The target is a cullin N-terminal domain-containing protein from Arachis.

Target sequence: MMVKADAREAVITLINKEREGGQIDRFLLKNIVDIFVEVGLGKLDHYEQDFEIQMLDDTTNYYKSKGTIWIKVDSFQEYLSKALECLRKEKNRVSHYLHSSTWQKLYKVIF

Starting minibinder sequence: MTKEEKQKKLEEKKDNYGFIEDRLKEITKQFEEFHAKSDNPENRKSVKKIAKELEQFFQEELQELAEEIKKLAKEIEEE

Co-folded model of the target and the binder:
Amino acid sequence: MMVKADAREAVITLINKEREGGQIDRFLLKNIVDIFVEVGLGKLDHYEQDFEIQMLDDTTNYYKSKGTIWIKVDSFQEYLSKALECLRKEKNRVSHYLHSSTWQKLYKVIF
Amino acid sequence: MTKEEKQKKLEEKKDNYGFIEDRLKEITKQFEEFHAKSDNPENRKSVKKIAKELEQFFQEELQELAEEIKKLAKEIEEE
């Protein structure tokens, strides 16, 4: 049985693989994320403490790096288009394999 | 959830609402600056379309937050 930290890091790695255009098994990710929710027995404290906080921190660093690159090399038109695309893709990602409460935290670290 | 937990979530949602409002004001300002400086009609049209789509995306988020704030405030009142 995988240790919680190992499972968290594996999910984060796969999320970033998908952000880069790679293919992942969304059903597997949903099953793993659902375990983090289920151990909270109706509360989200385990999901938040053991997964979401670290995932949001990683997401902050991911888009901070992307935003720096986009500002330097892209026109304003391309920057807006990329930002909208990322917001749409991240919202879609939440709907498929993250807990719905994560969306309102996630868009704050992207935008 | 306890009444105290509901009150904390209510404040978080109000903060989110303000966050989005501030970002929309910034986008509007940046769009107006771009529009005033651009001499290419096709670029102005493309940027206007994307800015409008981004605004609509976040106006939908504001509407959802407003509904959630209203519902949560009603639940706290009923406690």
């Amino acid at each position: 049985m995988m240790v919680k930290a190992d499972a968290r890091e594996a999910v984060i790695t796969l999320i970033n693989k998908e952000r880069e255009g790679g293919q992942i098994d969304r059903f597997l990710l949903k099953n793993i994320v659902d375990i983090f929710v289920e151990v909270g027995l109706g509360k989200l404290d385990h999901y938040e403490q053991d997964f979401e906080i670290q995932m949001l921190d990683d997401t902050t660093n991911y888009y901070k790096s992307k935003g720096t690159i986009w500002i330097k090399v892209d026109s304003f038109q391309e920057y807006l288009s990329k930002a909208l695309e990322c917001l749409r893709k991240e919202k879609n990602r939440v709907s498929h394999y993250l807990h719905s409460s994560t969306w309102q935290k996630l868009y704050k670290v992207i935008f | 959830m306890t009444k105290e937990e509901k009150q904390k979530k209510l404040e978080e949602k109000k903060d989110n609402y303000g966050f989005i409002e501030d970002r929309l004001k910034e986008i509007t300002k940046q769009f107006e600056e771009f529009h005033a400086k651009s001499d290419n009609p096709e670029n102005r049209k493309s940027v206007k379309k994307i800015a409008k789509e981004l605004e609509q995306f976040f106006q939908e988020e504001l509407q959802e937050l407003a509904e959630e704030i209203k519902k949560l405030a009603k639940e706290i009142e009923e406690e």

All structures and binding outcomes here are a computer model's predictions, not measurements.

Q: Are the mutations lysine 13 to arginine in the binder's first helix, and leucine 54 to isoleucine and leucine 65 to phenylalanine in its second, likely to strengthen binding?

A: No, they are predicted to weaken it, so the starting design remains the parent, the design each step builds on. Arg13 rests against target Gln104 without lysine's hydrogen bond, Phe65 also meets Gln104, and Ile54 touches target Leu80 as well as Leu84. Binder Glu68 loses its hydrogen bond to Gln104, and binder Glu53 its salt bridge to target Arg88. The lost hydrogen bonds may matter, but no single mutation can be blamed.

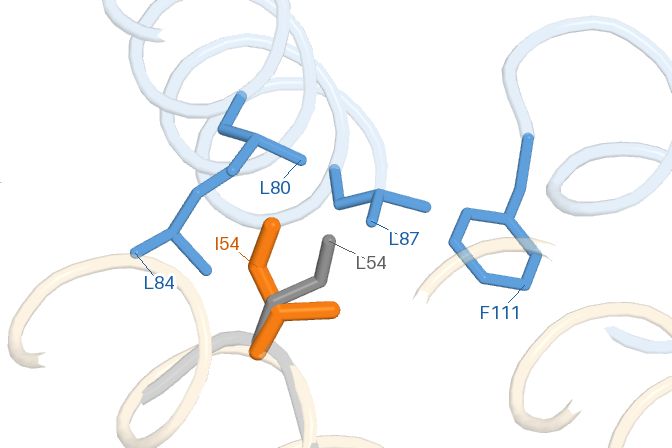
Leucine 54 to isoleucine, with the old side chain gray, the new one orange, and target Leu80, Leu84, Leu87 and Phe111 blue. Dashes in these pictures mark polar contacts in a single prediction; a bond that most other predictions lack is treated as absent in the text.

Q: Compare the parent with a variant changing isoleucine 20 to methionine, in the first helix: which binds more tightly?

A: The parent, by a wide predicted margin. Either side chain lies against target Tyr107, but binder Phe57 loses target Lys91 and binder Phe58 loses target Leu87. Flexible methionine may fit less snugly than compact, branched isoleucine.

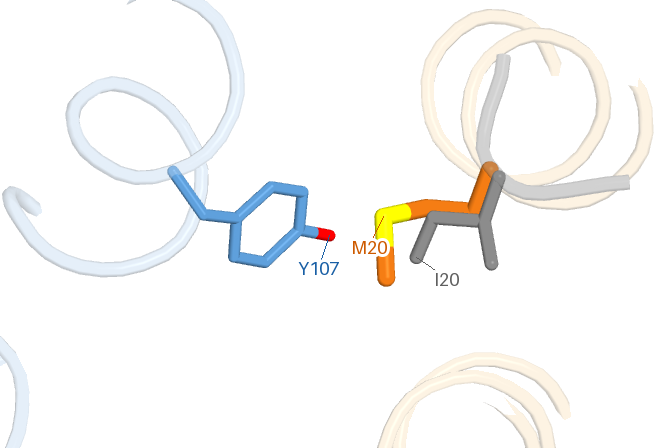
Isoleucine 20 to methionine, beside target Tyr107.

Q: Should I expect lysine 13 to serine, arginine 23 to methionine, glutamate 53 to tyrosine and phenylalanine 58 to methionine, spanning both helices, to leave binding intact?

A: Expect a large change for the worse. In the parent, Lys13 hydrogen-bonds to target Gln104, Glu53 pairs with target Arg88, and Arg23 and Phe58 lie against target Phe111. The variant cannot be placed reliably on the target, so the cause is unclear.

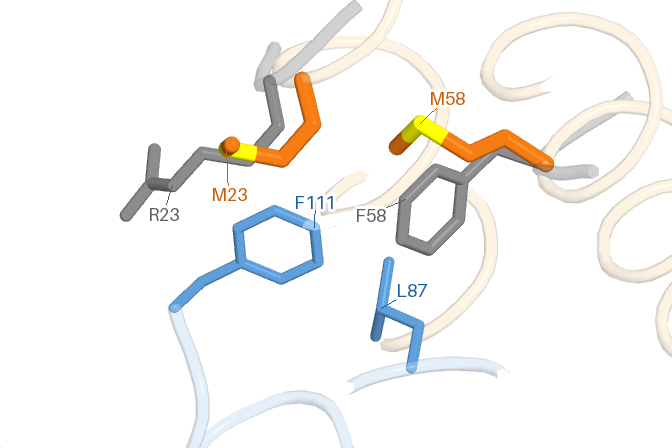
Arginine 23 to methionine and phenylalanine 58 to methionine, with target Leu87 and Phe111.

Q: Is leucine 54 to methionine an upgrade?

A: No, the prediction is more of a sidegrade, and the parent stays. Met54 keeps leucine's contact with target Leu84 and also reaches Ala83 and Phe111. This hydrophobic patch seems to accept a longer, flexible side chain without rewarding it.

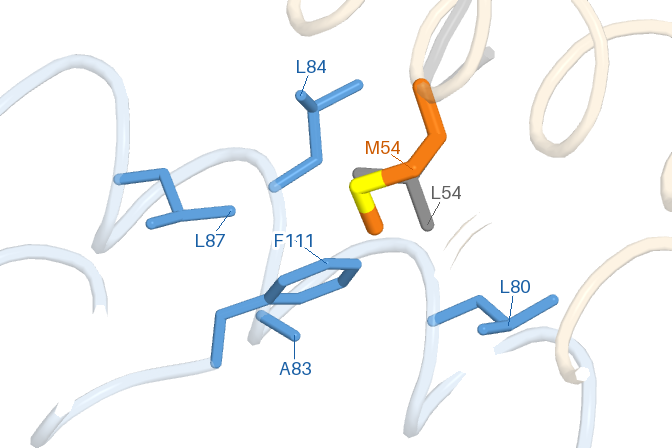
Leucine 54 to methionine, among target Leu80, Ala83, Leu84, Leu87 and Phe111.

Q: How does phenylalanine 57 to alanine, in the second helix, stack up against the parent?

A: Far behind it in predicted binding. The ring lies against target Leu84, Leu87, Arg88, Lys91 and Trp103, whereas alanine only grazes Leu87. A methyl group probably leaves a hollow where the ring covers nonpolar surface, and new contacts elsewhere do not compensate.

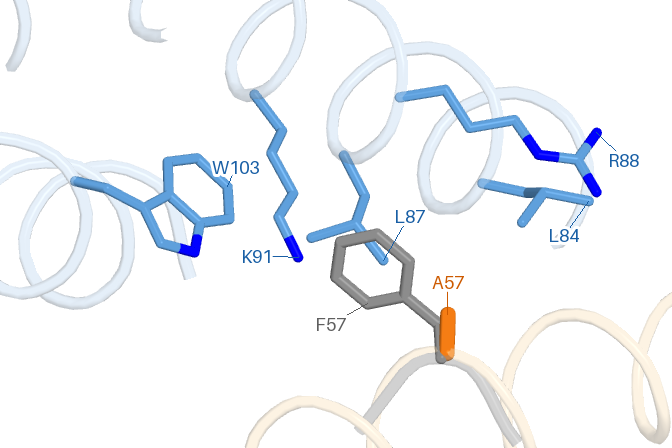
Phenylalanine 57 to alanine, with target Leu84, Leu87, Arg88, Lys91 and Trp103.

Q: After glutamate 61 to leucine, one turn further along, does the binder attach better?

A: No, it is predicted to attach far less well. Glu61 forms a salt bridge with target Lys91 and a hydrogen bond with target Trp103. Leucine touches Trp103 and target Tyr107 but can make neither polar interaction. Binder Glu64 picks up Lys91, apparently a poor substitute.

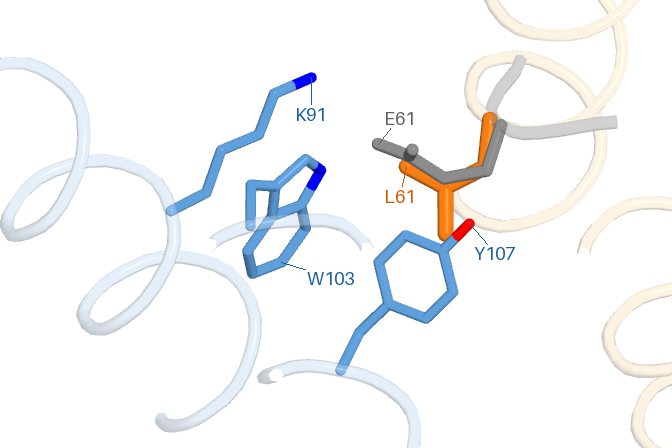
Glutamate 61 to leucine, with target Lys91, Trp103 and Tyr107.

Q: Is glutamate 61 to lysine likely to strengthen binding?

A: No, it is predicted to weaken it greatly. No dependable complex emerges, so there are no new contacts to inspect. A positive charge would plausibly repel target Lys91, and lysine cannot accept a hydrogen bond from target Trp103.

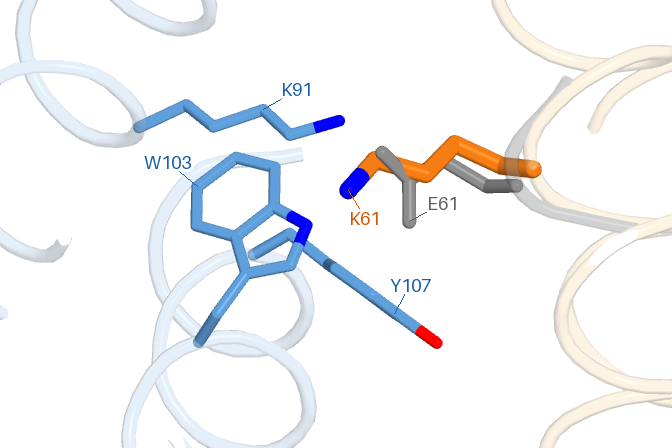
Glutamate 61 to lysine, laid onto the parent's pose near target Lys91, Trp103 and Tyr107.

Q: Which binds more tightly, the parent or a variant changing asparagine 16 to leucine in the first helix?

A: The parent is predicted to, by far. Asn16 hydrogen-bonds to target Lys108, while leucine only leans on target Gln104, Tyr107 and Lys108. This fairly polar patch appears to value a hydrogen-bonding partner over hydrophobic bulk.

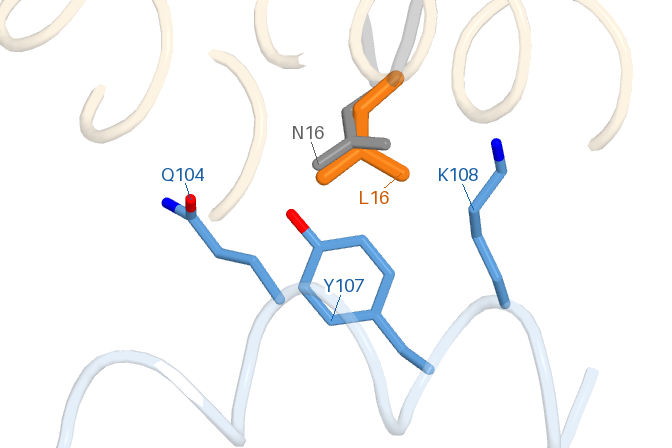
Asparagine 16 to leucine, with target Gln104, Tyr107 and Lys108.

Q: Should I expect isoleucine 50 to alanine, in the second helix, to leave binding intact or change it?

A: Expect a change for the better, and this variant becomes the parent. Ala50 keeps target Leu80 but gives up Ser81. Binder Ile27 now reaches Leu80 and binder Phe58 reaches target Tyr107, although binder Glu53 loses its salt bridge to target Arg88. The smaller side chain may let the helices settle more comfortably onto the target.

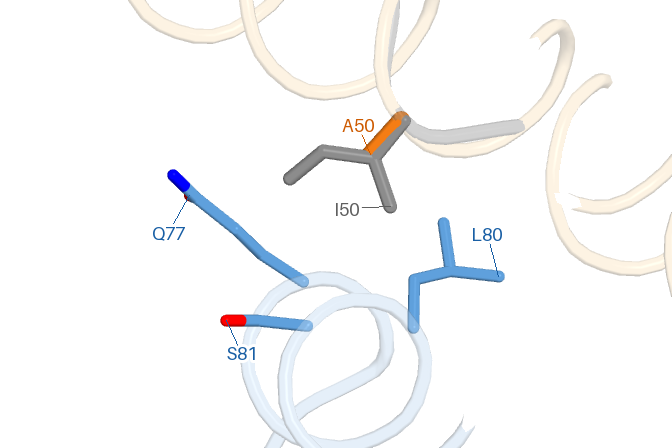
Isoleucine 50 to alanine, with target Gln77, Leu80 and Ser81.

Q: Is the combination of arginine 23 to lysine in the first helix with valine 47 to threonine, alanine 51 to leucine and phenylalanine 58 to leucine in the second an upgrade?

A: Yes, a predicted upgrade, and all four mutations are carried forward. Lys23 stays against target Phe111 without arginine's hydrogen bond to its backbone. Thr47 keeps target Phe76 and Gln77, and Leu51, like alanine, only brushes target Leu80. Leu58 retains target Phe111 but releases Leu87 and Tyr107. Binder Glu64 gains a salt bridge to target Lys91, yet the contacts do not clearly explain the improvement.

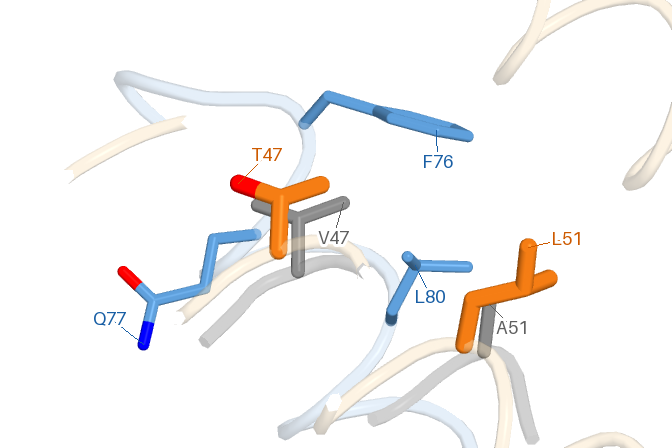
Valine 47 to threonine and alanine 51 to leucine, with target Phe76, Gln77 and Leu80.

Q: How do lysine 13 to histidine, asparagine 16 to serine and isoleucine 27 to leucine, together in the first helix, stack up against the parent?

A: Ahead of it in predicted binding, making this the new parent. His13 preserves the hydrogen bond to target Gln104. Ser16 keeps the bond to target Lys108 and also bonds to Gln104, which binder Glu68 lets go. Leu27 stays at the fringe. A small hydroxyl side chain may suit this polar patch, though the step does not isolate it.

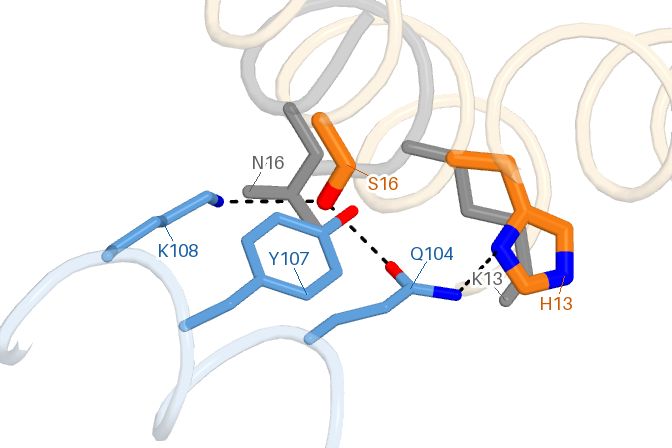
Asparagine 16 to serine and lysine 13 to histidine, with target Gln104, Tyr107 and Lys108.

Q: After histidine 13 to phenylalanine, leucine 58 to phenylalanine and glutamate 61 to valine, does the binder attach better?

A: No, it is predicted to attach less well. Phe13 cannot hydrogen-bond to target Gln104, and binder Ser16 loses its bond there too. Val61 trades target Lys91 and Trp103 for Tyr107, while Phe58 regains target Leu87. The polar losses probably outweigh the added packing.

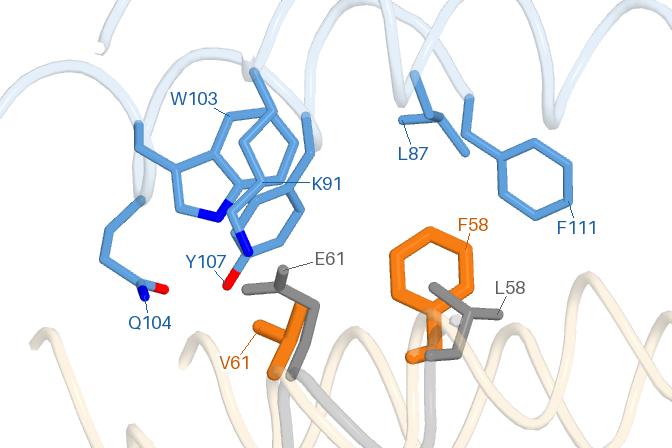
Glutamate 61 to valine and leucine 58 to phenylalanine, with target Leu87, Lys91, Trp103, Tyr107 and Phe111.

Q: Are histidine 13 to asparagine, lysine 23 to leucine, threonine 47 to leucine and glutamate 53 to methionine likely to strengthen binding?

A: No, they are predicted to weaken it. Asn13, Leu23 and Leu47 keep their predecessors' contacts, and Met53 settles against target Leu84. However, binder Phe19 and Leu58 lose target Phe111, and binder Phe31 loses target Phe76. These indirect losses at the target's aromatic rings may account for the decline.

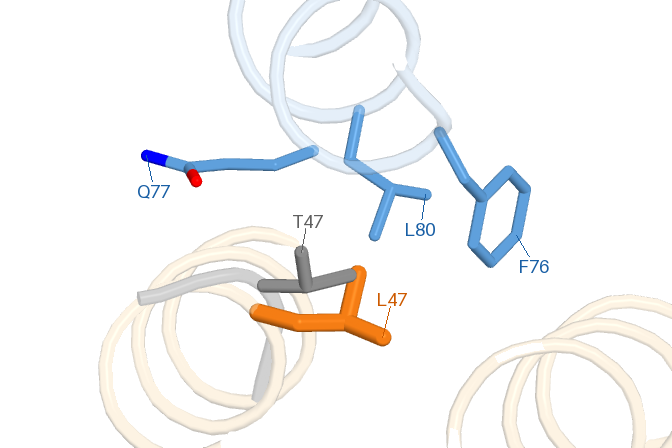
Threonine 47 to leucine, with target Phe76, Gln77 and Leu80.

Q: Compare the parent with a variant changing glutamate 64 to glycine, in the second helix: which binds more tightly?

A: Neither; they are predicted to be about equivalent, and the parent stays. The salt bridge to target Lys91 disappears, and glycine makes no lasting contact. That bridge seems dispensable, perhaps because binder Glu61 already pairs with the same lysine.

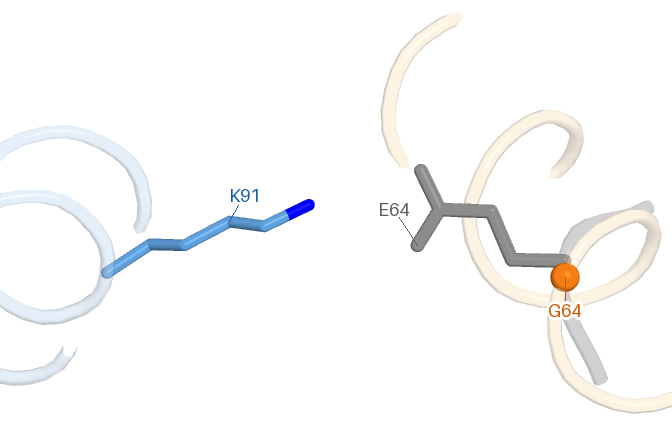
Glutamate 64 to glycine, beside target Lys91.

Q: Should I expect glutamate 53 to phenylalanine, leucine 58 to arginine, glutamate 61 to phenylalanine and glutamate 68 to leucine, all in the second helix, to leave binding intact?

A: Expect a large change for the worse. The modelled placement is too uncertain to give contacts. Losing Glu61's partnership with target Lys91 and Trp103 is a plausible cause, as is putting a charge where Leu58 meets target Phe111.

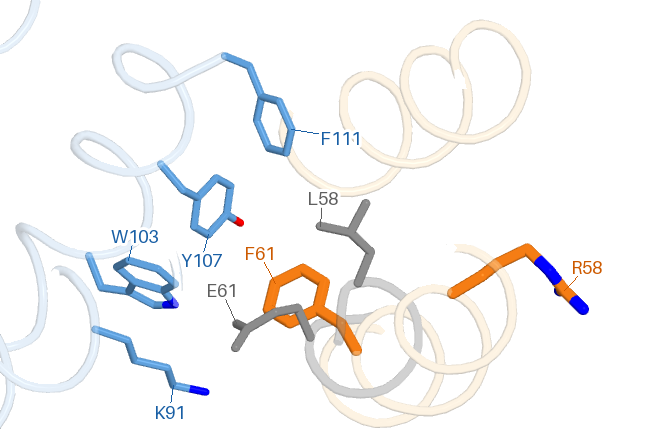
Glutamate 61 to phenylalanine and leucine 58 to arginine, laid onto the parent's pose near target Lys91, Trp103, Tyr107 and Phe111.

Q: Is isoleucine 20 to phenylalanine an upgrade?

A: No, a large predicted downgrade. The ring touches target Tyr107 as isoleucine does, and small shifts around binder Ser16 and Glu61 do not explain the drop. Since methionine also fares badly here, the position seems to need isoleucine's size or shape as well as its hydrophobicity.

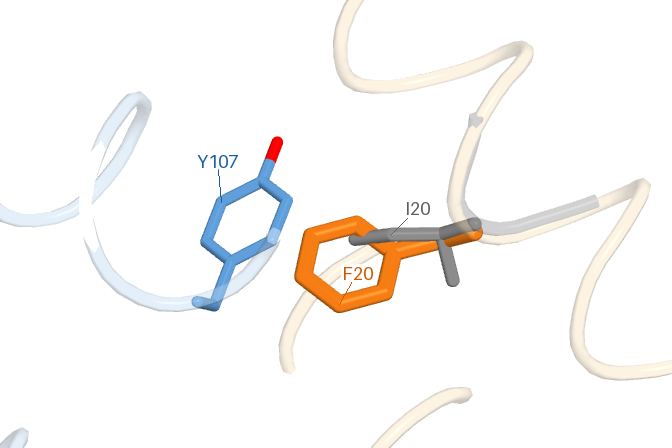
Isoleucine 20 to phenylalanine, beside target Tyr107.

Q: How do glutamate 12 to glutamine and phenylalanine 31 to methionine in the first helix, plus leucine 54 to valine in the second, stack up against the parent?

A: Far behind it in predicted binding. Position 12 stays marginal, Met31 loses the ring's contact with target Phe76, and Val54 still touches target Leu84. Binder Thr47 loses target Gln77, and binder Phe57 loses target Lys91. Thinner hydrophobic packing may be responsible, but the mutations cannot be separated.

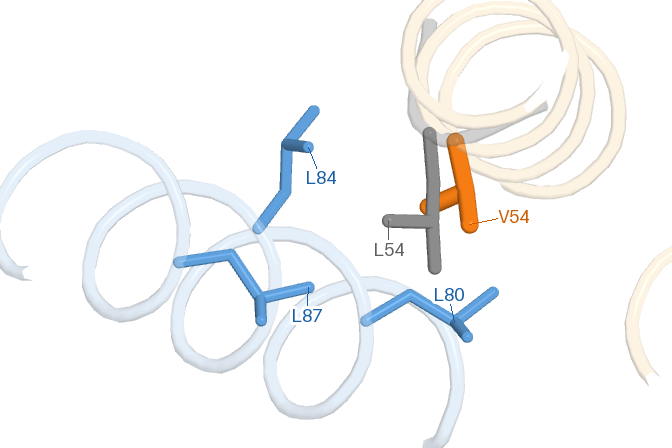
Leucine 54 to valine, with target Leu80, Leu84 and Leu87.

Q: After glutamate 61 to arginine, does the binder attach better?

A: No, it is predicted to attach far less well, with no trustworthy placement on the target. As with lysine, a positive side chain replaces the partner of target Lys91 and Trp103, which suggests that the negative charge itself matters.

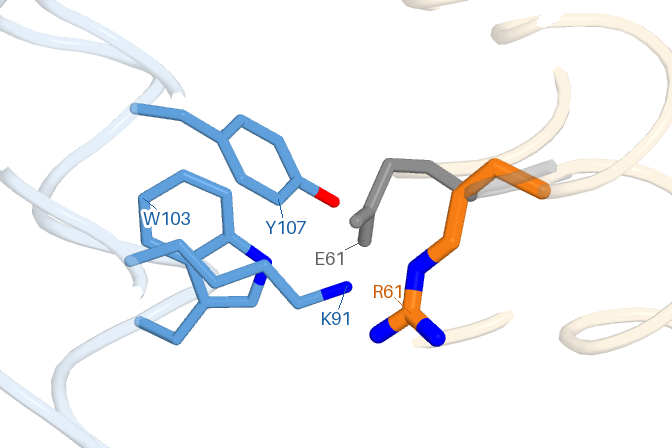
Glutamate 61 to arginine, laid onto the parent's pose near target Lys91, Trp103 and Tyr107.

Q: Are glutamine 30 to leucine in the first helix, with glutamate 61 to proline and glutamate 68 to lysine in the second, likely to strengthen binding?

A: No, they are predicted to weaken it. Leu30 keeps target Phe76, and Lys68 makes no stable contact. Pro61 touches target Tyr107 but gives up Lys91 and Trp103, while binder Glu60 replaces Glu64 as a partner for Lys91. The loss of Glu61's bonds probably contributes, and proline may also strain the helix.

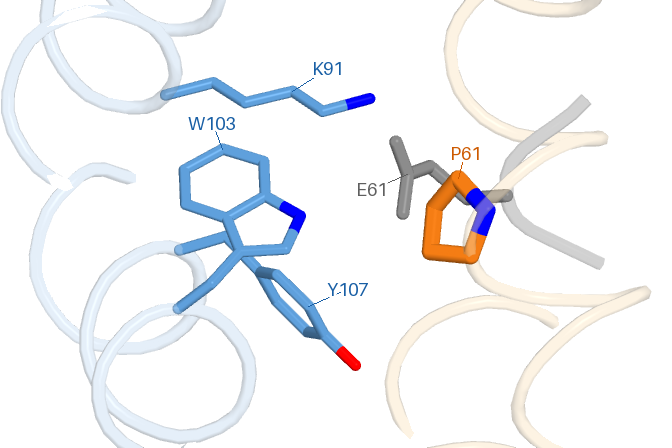
Glutamate 61 to proline, with target Lys91, Trp103 and Tyr107.

The best design overall comes from step 11 and is predicted to bind far better than the start, with a confidently modelled interface. Its mutations give it His13, Ser16, Lys23, Leu27, Thr47, Ala50, Leu51 and Leu58.

Final sequence: MTKEEKQKKLEEHKDSYGFIEDKLKELTKQFEEFHAKSDNPENRKSTKKALKELEQFLQEELQELAEEIKKLAKEIEEE

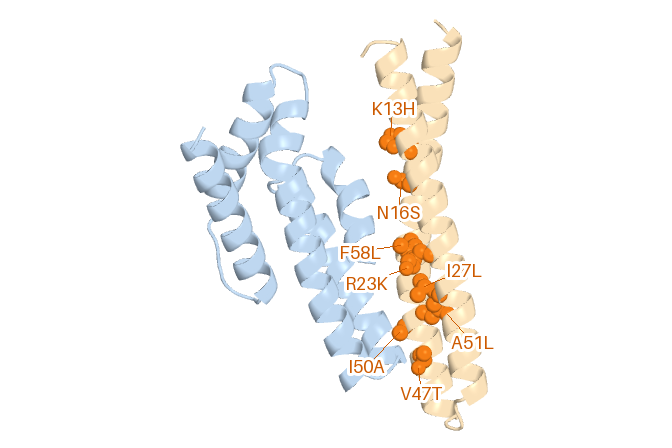
The final complex, with the target pale blue, the binder pale orange and side chains that differ from the start as orange spheres.

On the binder's second helix, the predictions favor a large aromatic side chain at 57, covering target Leu84, Leu87 and Trp103, and glutamate at 61, bonding to target Lys91 and Trp103. Position 50 does better with small alanine than with isoleucine against target Leu80, and 54 accepts leucine or methionine against target Leu84. Salt bridges from binder positions 53 and 64 appear optional.

On the first helix, they favor isoleucine at 20 against target Tyr107 and hydrogen-bonding side chains at 13 and 16 for target Gln104 and Lys108. The best design also covers target Phe76 with binder Phe31 and Phe34, and target Phe111 with binder Phe19, Lys23 and Leu58, though none of these is tested alone.

The predictions argue against a positive or hydrophobic residue at 61, alanine at 57, leucine at 16, and methionine or phenylalanine at 20. Isoleucine and valine at 54 are suspect too, but appear only alongside other mutations. Extra hydrophobic contact does not seem to repay the loss of a well-placed polar bond on this target.